Substitutions in a nanobody against an archaeal TATA-box-binding protein

A phenylalanine on a loop, flanked by leucine and proline, marked one edge of the site on the target, the TATA-box-binding protein from Thermoplasmata. Beyond it ran strands rich in valine and other nonpolar residues. All structures and changes in binding came from computer prediction, with nothing measured at the bench.

Target sequence: MVDVVVENIVVSAQVADEIDLDKLSKELPEAQYNPDLFPGLTIRSVSPRAAVILFSNGKAVCTGAKNIGDARDAVKKVCGMLGSKGFAVNKNPRVTVQNMVVSTNLKRDIDLGSIADSLKTKVEYEPERFPGLVYRTESDVVLLVFNSGRVVGTGGKSKKEMEMALKGLMEEISSIGVIEK

Starting nanobody sequence: QVQLVESGGGLVQPGGSLRLSCAASGSIIAFSDHGWYRQAPGKQRELVAHIFMFGAVSYADSVKGRFTISRDNAKNTVYLQMNSLKPEDTAVYYCNEERANGGDDYGPGEEPEVSWGQGTQVTVSS

Modelled complex:
């Protein structure tokens, strides 16, 4: 049994039909906004800890939260702030999980070369270009395995989806006996 | 170390097309955000197109409908397809990669790690 840690959850929401970011930036001096470098206006939060990025088309992207509740709360806080400043806002926007990053540790050193030799085209391992082994699933999920036993994954939209992908990888690794290192 | 190498620039006539490539090593592009930027002589570097790790894209108003950012995860490469090119698109084009977590094994961190390529020249001239 491995403990899966959610490192980051990315959500999106349509919080308005449009947002005048130039106007908002003048009324919110703590926001980060440089449209020459990035078209979004970033509002950072400490409770919950997250970054909410607003776009002129009314879309919000929230990143940095480690659970869906905090991500939703960060989006709701920004909607409240927009409303208090007179912007036309969707009070209860539908929040959609777009991605997450998870990690786990197999708690042993892993012989990546042996995995690559056994799994062949199922994995990519070119340590001179990238030190980890890349396992691409049939879905959008990608897993990276490092010598230390650290595994990092992304591309799923739920912790359960990521856990299932990790379980599948661990079963393949165990069946070829390399995990015993 | 992350290395980004741009290619595909050149001289093209107005109305023409080019595809820029940004090949990454030392990182896996599926785990990062990417952008294309350009800098004309005497001007500041400006965003052209951005792609989030999860695939959502955004564009500068000046290129909307003409440029498309995309990725090929198998080749670990980010692309910029540029159609209907105009003389005002003349610039050096740079790609970047931004990782929210700065560890060498994508562990948790507070500071983003930003890497830039060395650029490729695009010249649109009749």

Residues were numbered sequentially along each chain, without an antibody numbering scheme. Each mutant was compared with the parent, the best design up to that point.

The first mutant changed the binder's Phe52 to Leu and Phe54 to Glu, both in CDR2. Phe52 had rested against the target's Phe38, Ile53, Phe55 and Val61, and Phe54 against Val10, Val61, Gln98 and Asn99. Predicted binding worsened sharply. No reliable bound structure emerged. Losing both rings and placing a charge beside valines probably suited this surface poorly, though the effects could not be separated.

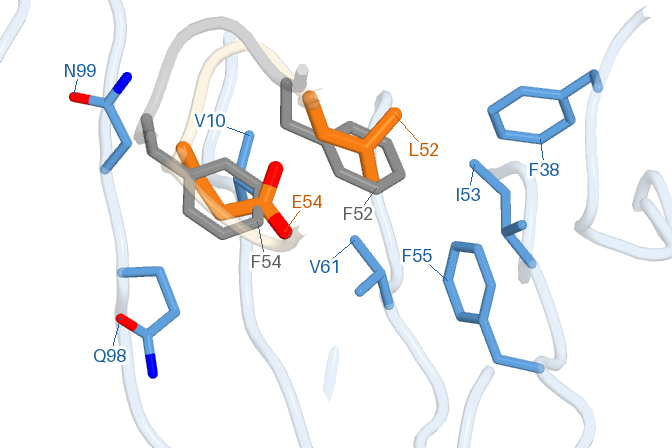
Phe52 to Leu and Phe54 to Glu near the target's Phe38, Phe55, Val61 and Gln98, with old side chains gray, new ones orange and target residues blue. The close-ups each come from a single predicted structure, whose polar contacts are dashed; the text counts only contacts that most of the models share.

The binder's Asp104, in CDR3, only grazed the target's Phe146. Changing Asp104 to Leu gave much looser predicted binding. The mutant could not be placed with confidence. So slight a contact did not explain the loss; the aspartate may have helped shape the loop.

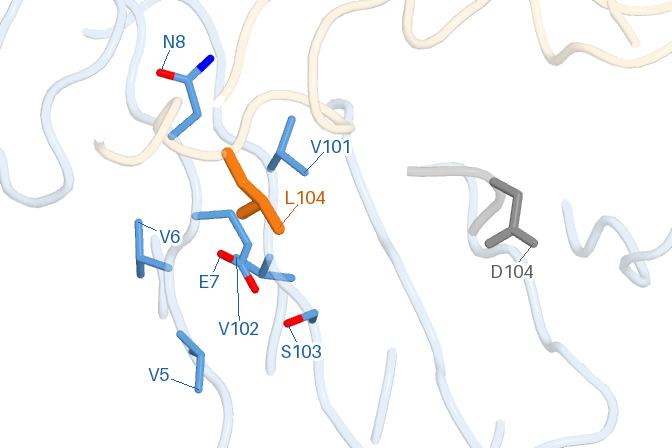
Asp104 to Leu, with the mutant laid onto the parent's pose near the target's Val5, Glu7 and Val101.

Next came Asp105 to Leu. This CDR3 aspartate lay against the target's Phe146 and Arg150, making a salt bridge and a backbone hydrogen bond with the arginine. The substitution was predicted to be detrimental relative to the parent. Leu105 touched the target's Val152 instead, while the binder's Tyr106 lost its contacts with Phe130 and Leu144 and its backbone hydrogen bond to Arg150. The acid had probably helped position its aromatic neighbor.

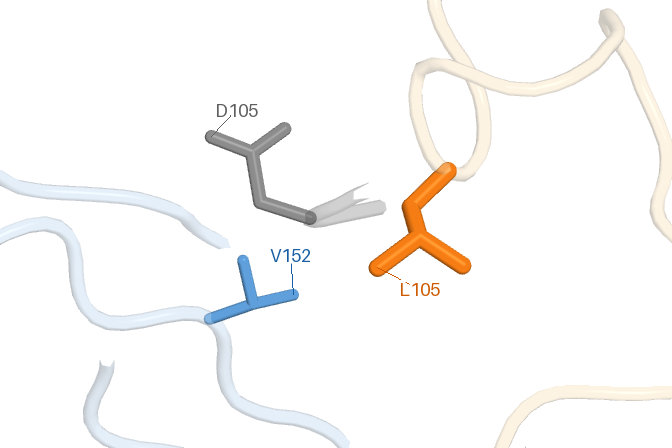
Asp105 to Leu beside the target's Val152, with the parent laid onto the mutant's pose.

In CDR2, the binder's Ser58 brushed the target's Pro39. Ser58 to Tyr left predicted complex formation about the same. The new ring reached Pro39 and Phe55, but the binder's framework Tyr37 lost its packing and hydrogen bond with the target's Leu37. Gain and loss may have cancelled, and the parent was kept.

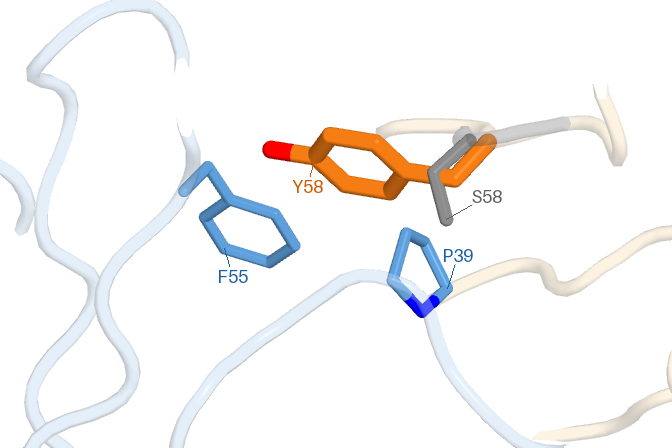
Ser58 to Tyr beside the target's Pro39 and Phe55.

Phe54 to Met replaced the binder's ring beside the target's Val10, Val61, Gln98 and Asn99. Modelled binding deteriorated greatly. Methionine reached all the same residues, so no missing partner accounted for the result. A flat, rigid ring may have fitted here better than a flexible chain.

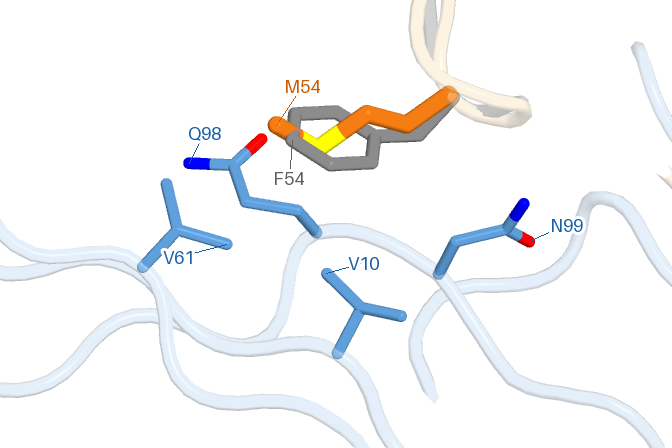
Phe54 to Met among the target's Val10, Val61, Gln98 and Asn99.

The binder's Phe31, in CDR1, covered the target's Val142, Leu144, Val152, Gly153 and Thr154. With Phe31 changed to Leu, much weaker binding was predicted. The calculation settled on no dependable complex. Glycine has no side chain and can leave room for a ring to lie against a strand, a space that the smaller leucine perhaps failed to fill.

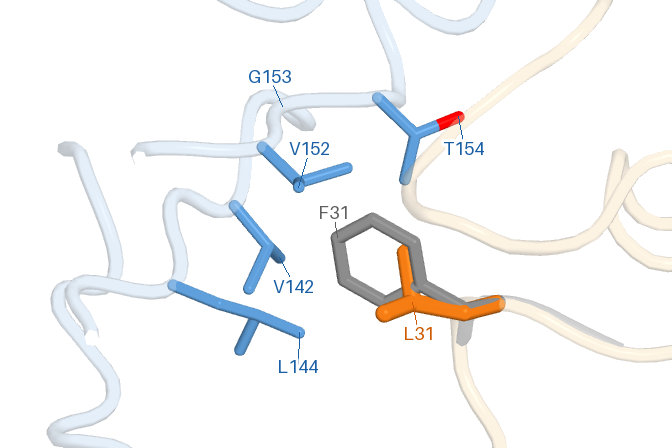
Phe31 to Leu, with the mutant laid onto the parent's pose near the target's Val142, Leu144, Val152, Gly153 and Thr154.

Gly107 to Asp altered a CDR3 residue in faint contact with the target's Arg150. Against the parent, it was computed to be harmful to binding. Asp107 found no stable partner, and the binder's Asp105 lost its packing with Phe146 and Arg150 and its backbone hydrogen bond to the latter. The loop may have needed backbone angles that glycine adopts more easily. An extra acid near an arginine did not guarantee a salt bridge.

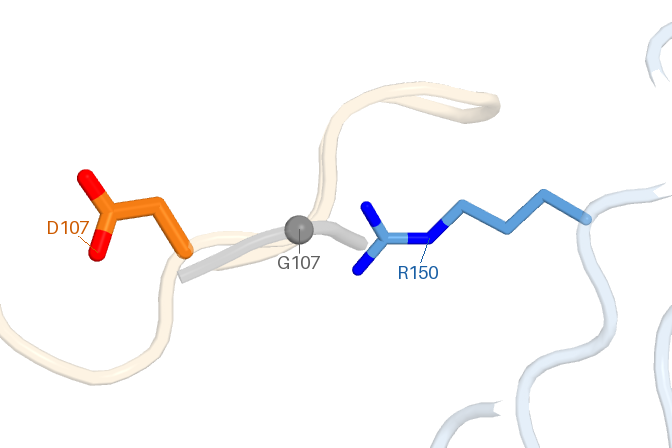
Gly107 to Asp near the target's Arg150.

The binder's Ser27, in CDR1, just skimmed the target's Phe130. Ser27 to Asn strongly disfavored complex formation in the prediction. No trustworthy binding arrangement was found, and the old contact offered little explanation. Possibly the larger side chain disturbed the binder's Gly26, whose backbone bonded to the target's Arg129, or Ile28, which nestled against Phe130, Val134 and Leu144.

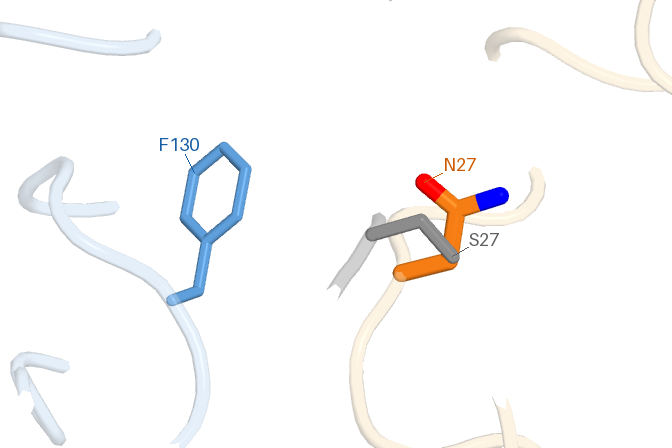
Ser27 to Asn near the target's Phe130.

His50 to Leu concerned a CDR2 residue resting on the target's Phe38. Predicted binding declined. Leucine kept that contact and added Pro39, so the contacts alone did not explain the decline. Histidine's flat ring may have been the better match for the phenylalanine.

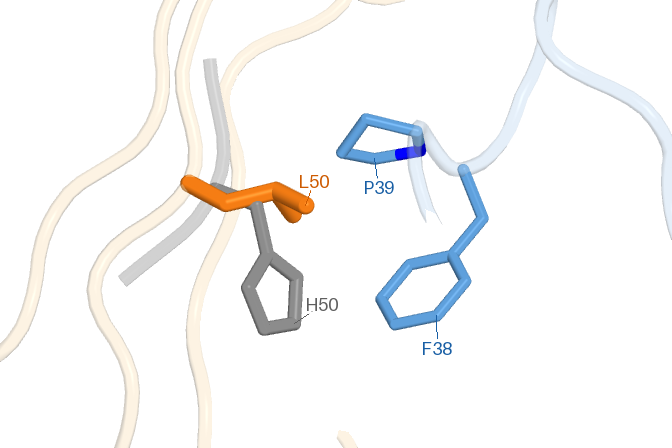
His50 to Leu beside the target's Phe38 and Pro39.

Another CDR2 mutant combined Ala56 to Pro with Ser58 to Tyr. The alanine had no lasting contact, and the serine lightly touched the target's Pro39. Introducing the pair gave far looser computed binding. Pro56 stayed out of steady contact, while Tyr58 again met Pro39 and Phe55. Since the tyrosine alone had been about neutral, the likely cause was proline constraining the backbone, by itself or in combination with Tyr58.

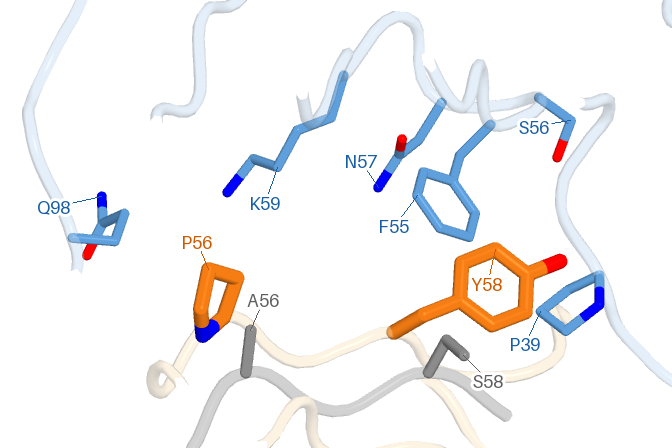
Ala56 to Pro and Ser58 to Tyr near the target's Pro39, Phe55 and Lys59.

In CDR1, Ser27 to Tyr was paired with Phe31 to Ile. The serine had grazed the target's Phe130, and the phenylalanine had spanned Val142, Leu144 and Val152 through Thr154. The combination was predicted to be highly detrimental. Its placement on the target remained uncertain. Neither substitution was isolated, but the result agreed with earlier hints that position 27 suited a small residue and position 31 a ring.

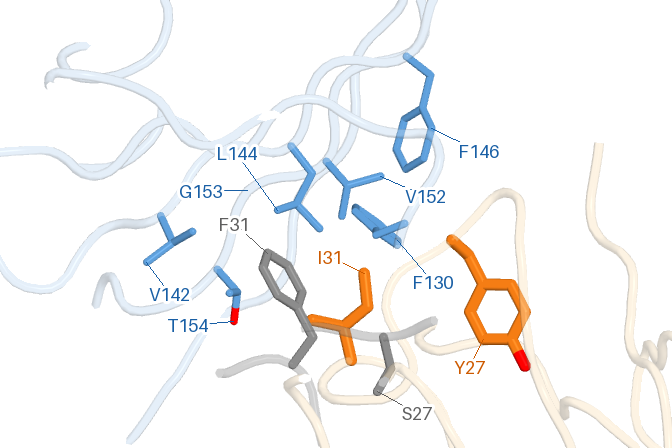
Ser27 to Tyr and Phe31 to Ile near the target's Phe130, Leu144, Phe146 and Val152.

Ala30 to Leu in CDR1 came together with Val57 to Thr in CDR2. The alanine had marginal contact with the target's Val142 and Thr154, and the valine had no steady partner. The pair favored complex formation in the prediction. Leu30 sat against Val142 and Thr154, the binder's Met53 also reached Thr154, and Thr57 made no lasting contact. Fuller nonpolar coverage beside Phe31 was a plausible reason, though neither substitution was tested alone. Both were carried into the new parent.

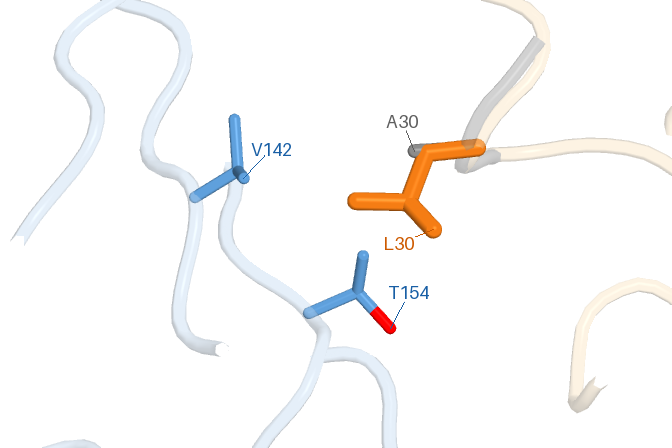
Ala30 to Leu beside the target's Val142 and Thr154.

On that background, Ala56 to Met lengthened a CDR2 side chain that had no persistent contact with the target. Modelled binding improved. Met56 reached the target's Phe55, Lys59 and Val61. In CDR3, the binder's Tyr106 gained contact with Phe146, and Pro108 with Arg150. Methionine probably bridged a gap to nonpolar surface, perhaps including the hydrocarbon stem of the lysine, without restricting the backbone as proline would. This mutant became the parent.

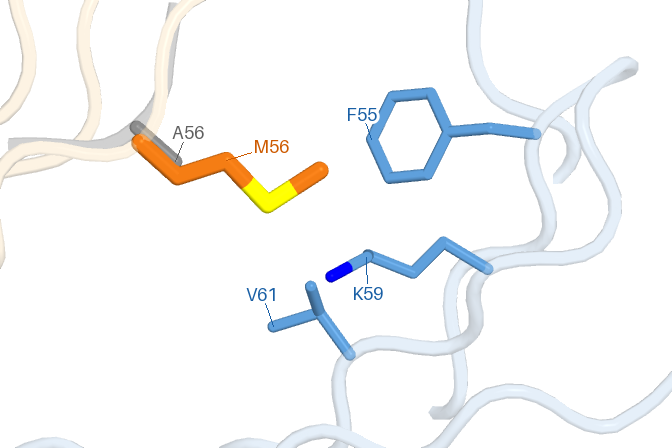
Ala56 to Met beside the target's Phe55, Lys59 and Val61.

The binder's Phe54 still lay against the target's Val10, Val61, Gln98 and Asn99. Changing Phe54 to Asn produced much looser predicted binding. Asparagine kept the polar partners but lost the valines. Contacts from the binder's Met53, Met56 and Pro108 to the target's Thr154, Phe55 and Arg150, respectively, also disappeared. Together with the methionine result at position 54, this suggested that both ring shape and nonpolar bulk mattered.

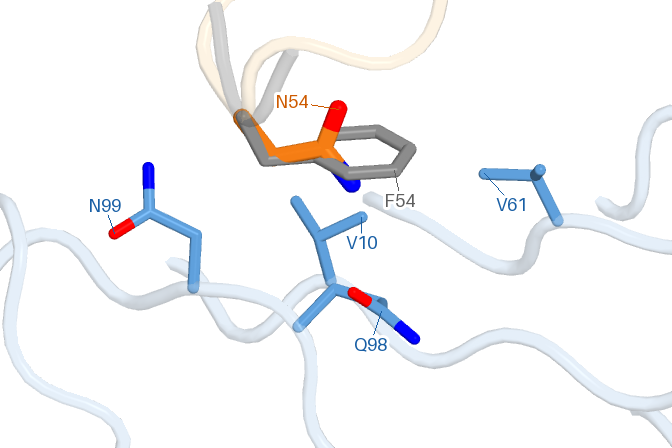
Phe54 to Asn among the target's Val10, Val61, Gln98 and Asn99.

Ser58 to Tyr was then combined with Asp104 to Leu. In this parent, the serine brushed the target's Pro39 and Phe55, and the aspartate skimmed Pro131 and Phe146. The pair was computed to be very damaging to binding. Tyr58 lay against Pro39 and Phe55, but Leu104 had no stable partner. The binder's Phe31 lost Val142, and Asp105 lost its packing with Phe146 and Arg150. The single mutants of the starting design pointed to Leu104 as the likelier cause.

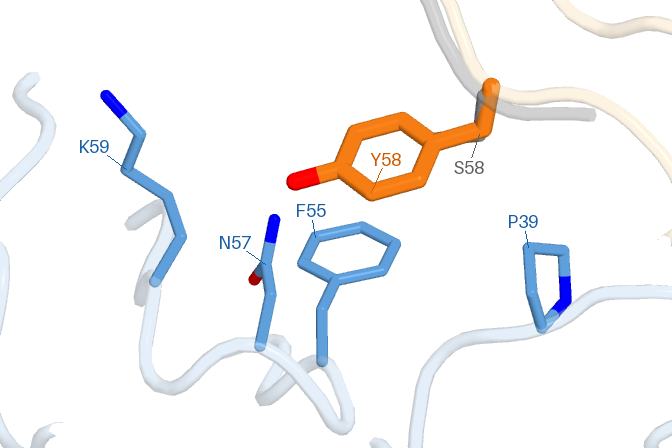
Ser58 to Tyr near the target's Pro39, Phe55, Asn57 and Lys59.

The best design overall carried Ala30 to Leu, Ala56 to Met and Val57 to Thr. It was predicted to bind better than the starting nanobody, with moderate confidence in the modelled interface.

Final nanobody sequence: QVQLVESGGGLVQPGGSLRLSCAASGSIILFSDHGWYRQAPGKQRELVAHIFMFGMTSYADSVKGRFTISRDNAKNTVYLQMNSLKPEDTAVYYCNEERANGGDDYGPGEEPEVSWGQGTQVTVSS

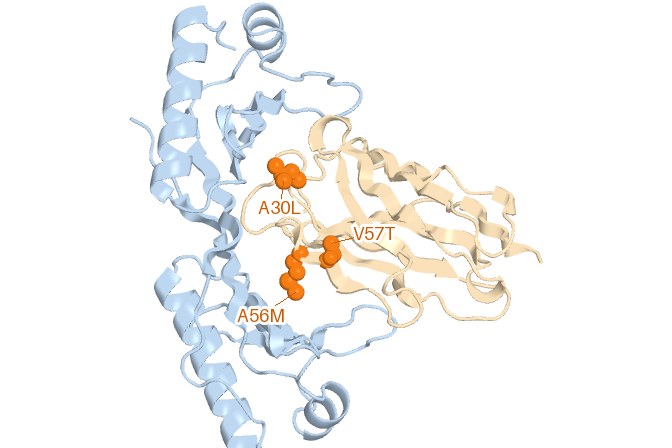
The final complex, with the target pale blue, the binder pale orange and the side chains that differ from the start as orange spheres.

The predictions favored a binder that covered the target's strands with aromatic rings and added nonpolar bulk beside them. Phe31 suited the patch around the target's Leu144 and Gly153, and Phe54 the patch around Val10 and Val61. Met56 extended coverage to Phe55 and Lys59, and Leu30, introduced with Thr57, to Val142 and Thr154. The binder's His50, Phe52 and framework Leu47 met the target's Phe38, while Ile28 and Tyr106 met Phe130. Near Arg150, the preference was for Asp105, although its salt bridge was not evident in the final model. The predictions argued against replacing the rings at binder positions 31, 50 and 54, putting proline at 56, enlarging Ser27 or Gly107, and exchanging Asp104 or Asp105 for leucine. A residue with little direct contact was not necessarily free to change.